User: An arginine sits on a strand of my target, amid a patch rich in glutamates. The protein is the nucleoid-associated protein SAMN02910456_02322 from Eubacteriales, and the binder is a nanobody.

Target sequence: MGKNFRGGYGNMGGMGNMGNLMAQAQKMQKQLEITQQEIKELRIEGTAGGGQVKIILGGDHKIYNMEIAKEVIDPEDPEMLADLITAAYNQASEALEAESTERMNKVTGGVKMPF

Starting nanobody: EVQLVESGGGLVQPGGSLRLSCAASGRPFSTYTMAWYRQAPGKGRELVAGITSDGNTKYADSVKGRFTISRDNAKNTLYLQMNSLRPEDTAVYYCAAAEIIATSYDIFRPDYFEKWGQGTLVTVSS

This is the structural model for those sequences.
Amino acid sequence: MGKNFRGGYGNMGGMGNMGNLMAQAQKMQKQLEITQQEIKELRIEGTAGGGQVKIILGGDHKIYNMEIAKEVIDPEDPEMLADLITAAYNQASEALEAESTERMNKVTGGVKMPF
Amino acid sequence: EVQLVESGGGLVQPGGSLRLSCAASGRPFSTYTMAWYRQAPGKGRELVAGITSDGNTKYADSVKGRFTISRDNAKNTLYLQMNSLRPEDTAVYYCAAAEIIATSYDIFRPDYFEKWGQGTLVTVSS
């Protein structure tokens, strides 16, 4: 398939142009699925407190590891530890989103599919 | 998507040497953290050696000075040179890969790796 029937504009027109658009859409959909799986497999480090709290966030949004330095474990100030954990997670989450967006844009070229 | 295939295993005498290869196909593997793990009968998988995308290495204490991990990104191949082999090195050796974005963390835990080869058997016996 993929033939132009003589009067089509690039990606528009009769049955041949529609067939080409569908083939391109199916190829892009498959590439998106592959890329989404690759993103799930990412492991991203987030840190806070100069490295005193470190987490490993998966592309599936699960936490795979957390390291907490003894120096920030203070029973009289649990809010400081909670803040550091929150910051480390948020840093990793923002990096994951940036990486995910970059990879998805490479698949689409920054252009939305017609369907 | 990366596919990993190990080779180079076999039977060798104590004190001998083997060189394992792990061929990666699919995407270029230059951004991957790579590792060799091994599993002896009745035991879990343990790290043998790991190498980051920028070339930093880590070795299990039991193999330091005897084993050398290396990578050739142009050939998409990971190597493990094993010298001075001992009977306790007998195991199935696995190649593992993951894309890990980290600057200062120990990243060679097996649950971080999503891609594994099928393994190559190394037997060290007289």

How do they meet?

Expert: That arginine is target Arg43, numbering each chain sequentially rather than by an antibody scheme. The binder's CDR3 loop pairs backbone to backbone with it and with target Glu45, while CDR1 reaches a target helix at Glu38. Every structure and change in binding here is predicted, not measured. Each variant is compared with the reference, the best design so far.

User: True or false: the E114V variant binds less tightly than the starting design.

Expert: False; it is predicted to bind far more tightly. Binder Glu114, in CDR3, forms a salt bridge with target Arg43 but lies close to the like charge of target Glu41. Valine gives up the bridge and still rests against Glu41, while binder Tyr112 gains a backbone hydrogen bond to Arg43. Relief of repulsion probably contributes. This variant becomes the reference.

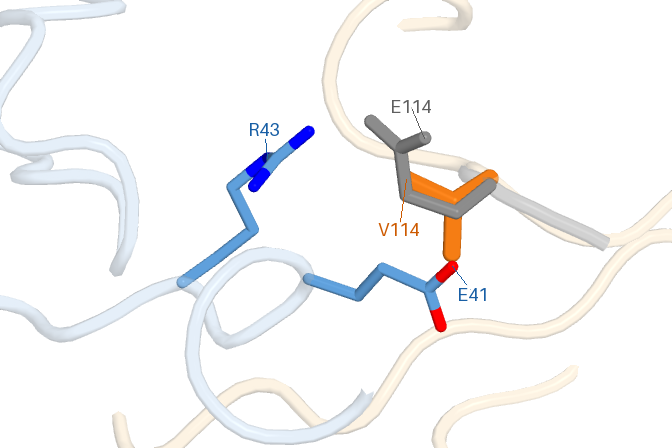
E114V beside target Glu41 and Arg43, with the old side chain gray, the new one orange and target residues blue. Dashes in these pictures mark polar contacts in a single prediction; only those that persist from model to model count as bonds in the text.

User: How does I100D+I101L compare with the reference in affinity?

Expert: It falls far short in the prediction. In the reference CDR3, Ile100 lies against target Arg43, and Ile101 against target Ile44 and Glu99. The variant has no reliable modelled pose, and this pair alone cannot show which mutation is responsible.

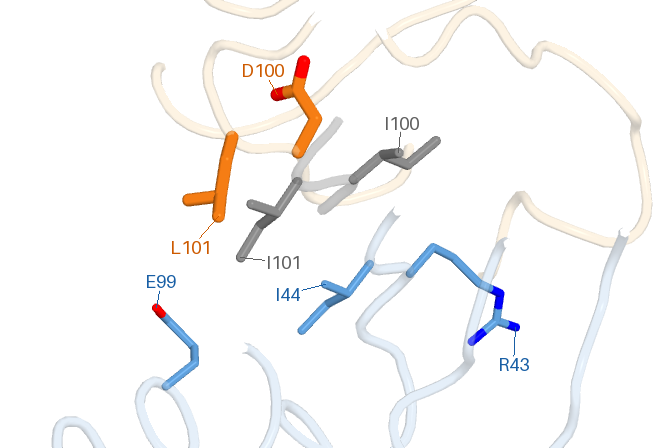
I100D+I101L laid onto the reference pose, with target Arg43, Ile44 and Glu99.

User: If we introduce P28N, should we expect the binder to improve?

Expert: Yes, improvement is expected. Binder Pro28, in CDR1, makes no lasting contact, and asparagine only grazes target Glu38. However, neighbouring Arg27 gains hydrogen bonds to target Gln31 and Thr35, so removing the rigid proline may let the loop settle against the helix. P28N is carried forward.

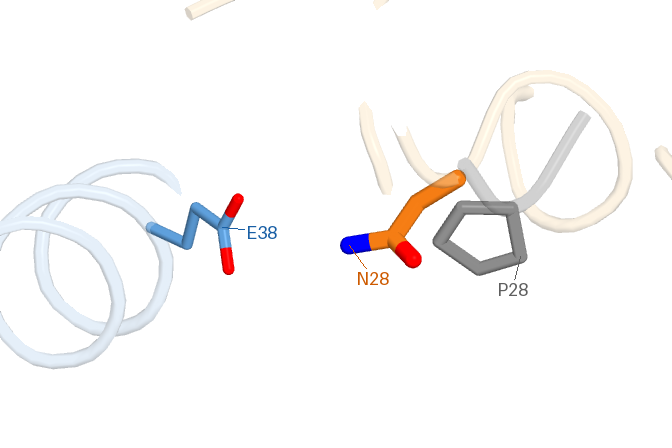
P28N beside target Glu38.

User: Suppose D111M goes in. What happens to binding?

Expert: Predicted binding stays put. Either side chain at this CDR3 position only brushes target Arg43 and Tyr64, which may explain the indifference. Binder Ser104 switches a hydrogen bond from target Lys54 to Glu45, and binder Arg109 loses touch with target Asn65. The mutation is not kept.

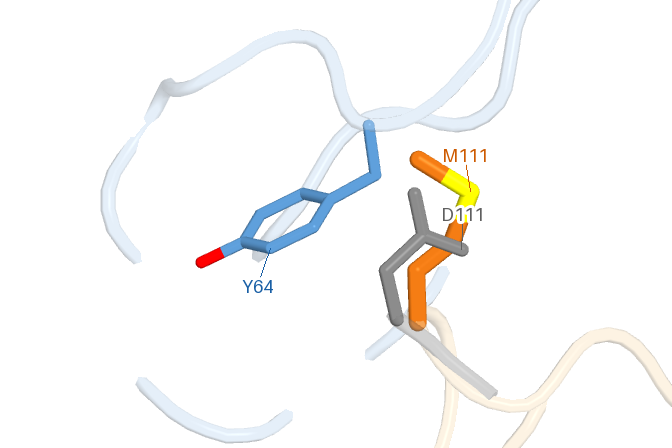
D111M beside target Tyr64.

User: Does T103P make this binder stickier?

Expert: No, it is modelled as less sticky. Binder Thr103, in CDR3, holds target Glu45 through both backbone and side-chain hydrogen bonds. Proline, with neither an amide hydrogen nor a hydroxyl, merely rests against it. That loss probably outweighs a new bond from binder Ser104 to Glu45.

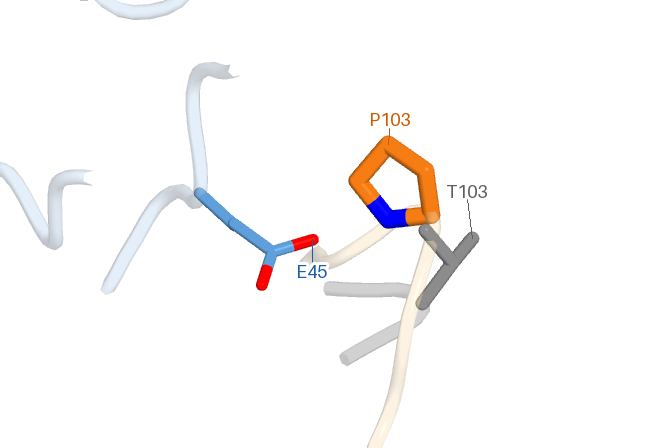
T103P beside target Glu45.

User: Will I100D alone let the binder engage the target more strongly?

Expert: No, predicted engagement is far weaker. Binder Ile100 lies against target Arg43, whereas the aspartate variant cannot be placed with confidence. An acid beside arginine sounds attractive, but this spot seems to need nonpolar contact, and the surrounding target glutamates may repel another negative charge. This mutation could by itself account for the decline with I100D+I101L.

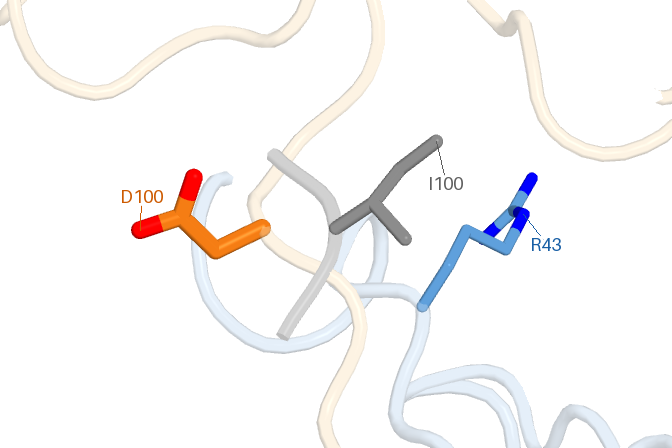
I100D laid onto the reference pose, with target Arg43.

User: True or false: E99L in the binder gives looser binding than the reference.

Expert: True, it is computed to bind much less tightly. Binder Glu99, in CDR3, forms a salt bridge with target Arg103. Leucine keeps the backbone bond to target Arg43 and the contact with Leu42, and adds contacts with Glu38 and Glu41, but cannot form that bridge. Binder Arg27 also loses its bridge to target Glu38. Extra packing apparently cannot replace these charge pairs.

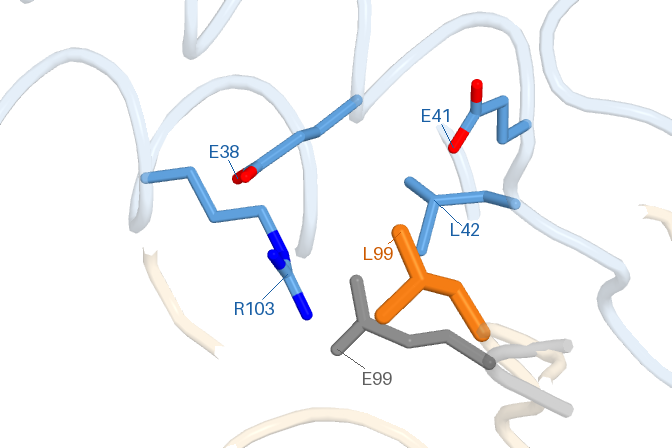
E99L among target Glu38, Glu41, Leu42 and Arg103.

User: How does the affinity of I101L+Y105D compare with that of the reference?

Expert: It outperforms the reference in the prediction. Binder Leu101 keeps isoleucine's backbone bonds to target Arg43 and Glu45, and its packing against target Ile44 and Glu99. Position 105, also in CDR3, has no stable contact as tyrosine or aspartate. Binder Ser104 trades a hydrogen bond to target Lys54 for one to Glu45. These contacts do not explain the gain, and neither mutation can be credited alone. Both join the reference.

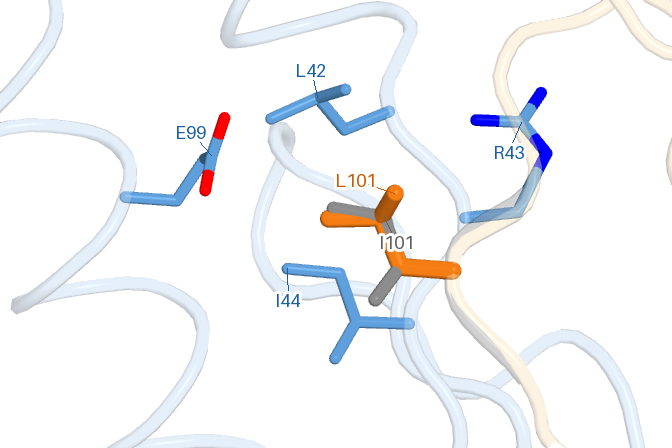
I101L among target Leu42, Arg43, Ile44 and Glu99.

User: Should we expect an improvement from R27Y+L101W?

Expert: No, expect a steep decline. In the reference, binder Arg27 bonds to target Gln31 and Thr35, lies against Ile34 and pairs with Glu38. Tyrosine lacks the charge for that pairing, and tryptophan may be too bulky for the place of binder Leu101. With no dependable pose for the variant, both explanations remain conjecture.

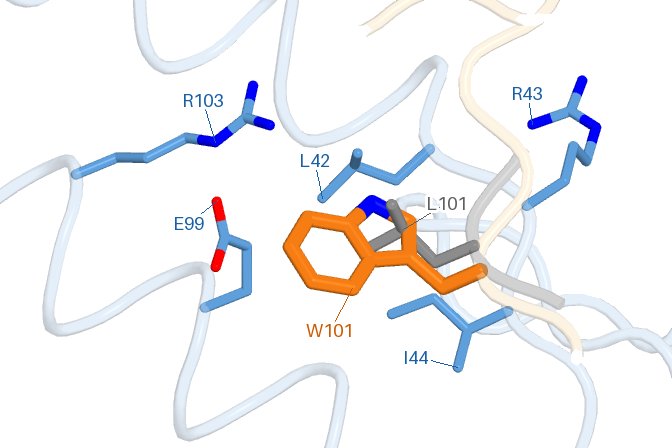
L101W with target Leu42, Arg43, Ile44, Glu99 and Arg103.

User: What happens to binding with R109H?

Expert: Predicted binding decreases. Binder Arg109, in CDR3, leans on target Asn65, while histidine makes no persistent contact. The shorter side chain probably cannot reach.

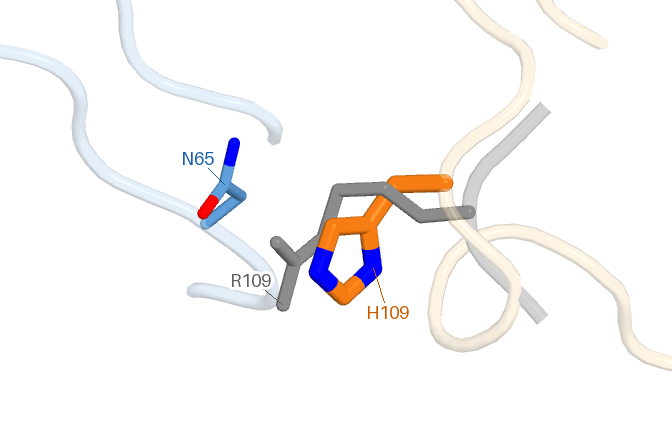
R109H beside target Asn65.

User: Does L101M make the nanobody stickier?

Expert: No, it is modelled as about equally sticky. Methionine preserves the backbone bonds to target Arg43 and Glu45 and the packing against target Ile44 and Glu99. A flexible nonpolar chain of similar size seems to serve as well. The reference keeps Leu101.

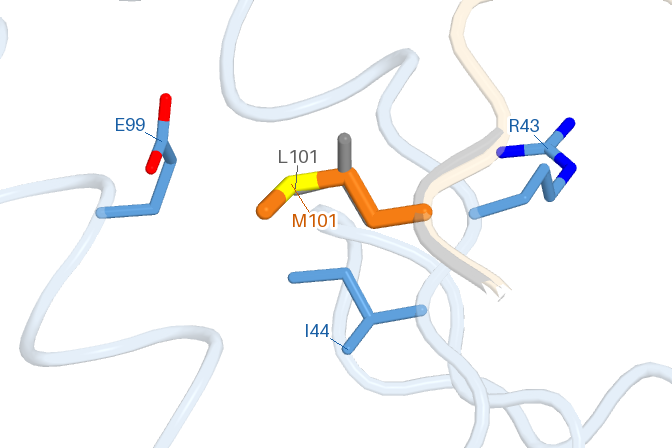
L101M with target Arg43, Ile44 and Glu99.

User: Will E99V let the binder engage more strongly?

Expert: No, less strongly, according to the prediction. Valine retains the contact with target Leu42 and the backbone bond to Arg43, but loses the salt bridge to Arg103. Leucine loses it too, suggesting that the charge of binder Glu99 matters.

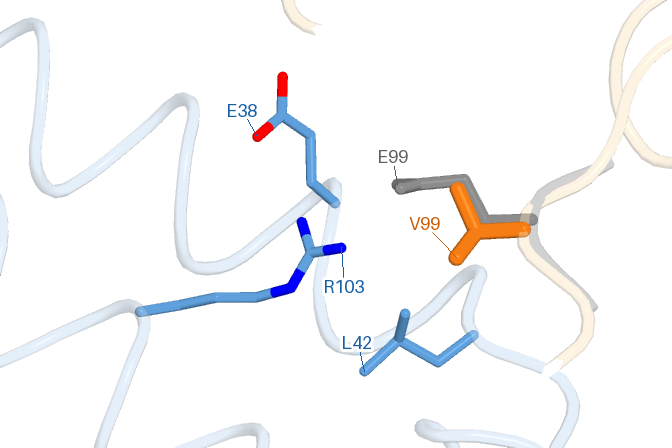
E99V with target Glu38, Leu42 and Arg103.

User: True or false: Y112T binds less tightly than the reference.

Expert: False; computed binding is roughly equal. Binder Tyr112, in CDR3, lies against target Ile56, Tyr64 and Asn65 and hydrogen bonds to Asn65. Threonine loses all of that, but keeps the backbone bond to target Arg43 and now nestles against that residue. The ring may add little, or the new contact may compensate. Tyr112 stays.

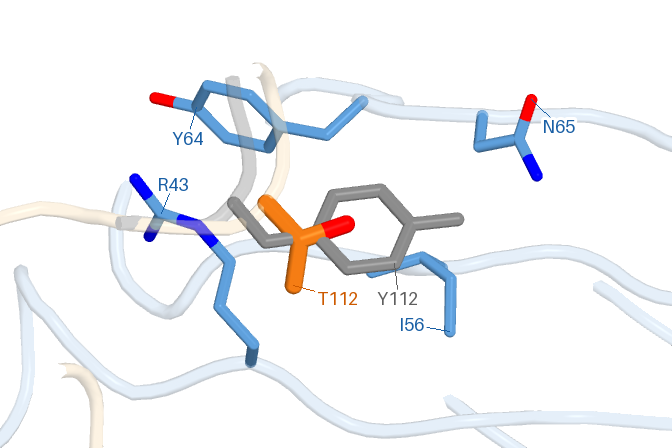
Y112T with target Arg43, Ile56, Tyr64 and Asn65.

User: How does R27G+T103N compare with the reference?

Expert: Its predicted affinity falls short. Glycine loses all of binder Arg27's contacts with the target helix. Binder Asn103 keeps the backbone bond to target Glu45 but lacks threonine's side-chain bond. Either loss could contribute.

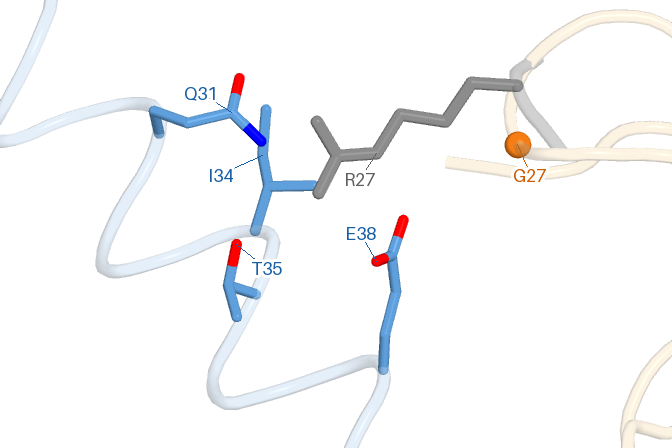
R27G beside target Gln31, Ile34, Thr35 and Glu38.

User: If we introduce I100D+S104F, should the binder improve?

Expert: No, expect a large decline. In the reference, binder Ile100 touches target Arg43, while binder Ser104 bonds to target Glu45 and rests against Lys54. The variant yields no trustworthy pose. I100D alone already causes a large predicted drop, so the effect of phenylalanine is unknown.

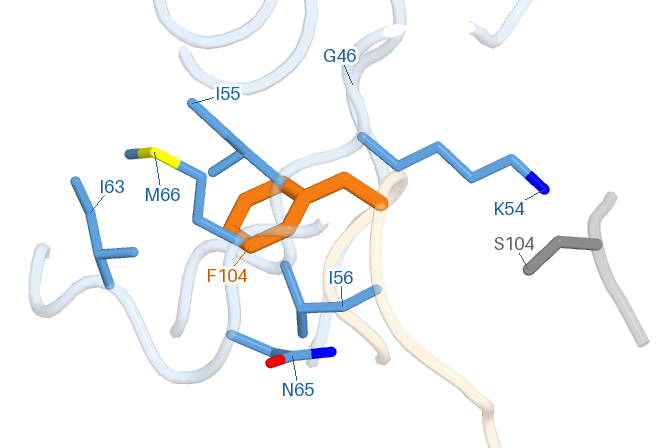
S104F laid onto the reference pose, with nearby target residues including Lys54, Ile56 and Asn65.

User: Which design is best overall?

Expert: The one carrying P28N+I101L+Y105D+E114V, which is predicted to bind far better than the start, with a confidently modelled interface.

Its sequence: EVQLVESGGGLVQPGGSLRLSCAASGRNFSTYTMAWYRQAPGKGRELVAGITSDGNTKYADSVKGRFTISRDNAKNTLYLQMNSLRPEDTAVYYCAAAEILATSDDIFRPDYFVKWGQGTLVTVSS

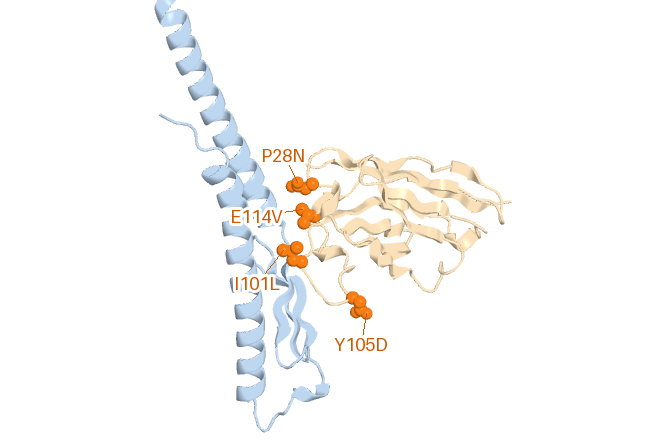
The final complex, with the target pale blue, the binder pale orange and side chains that differ from the start as orange spheres.

User: What does this target want from a binder?

Expert: The predictions favor a CDR3 that pairs its backbone with the target strand at Arg43 and Glu45. On the binder, they favor glutamate at 99 to meet target Arg103, nonpolar isoleucine at 100, leucine or methionine at 101, and hydrogen-bonding threonine at 103. They also favor a long arginine at 109 and uncharged valine at 114, beside target Glu41. In CDR1, Arg27 with Asn28 next to it suits the target helix. Binder positions 111 and 112 tolerate the replacements tried.

They argue against aspartate at 100, nonpolar replacements at 99, proline at 103, histidine at 109 and glutamate at 114. Replacing Arg27 or putting tryptophan at 101 also looks risky, though that evidence comes only from paired mutations.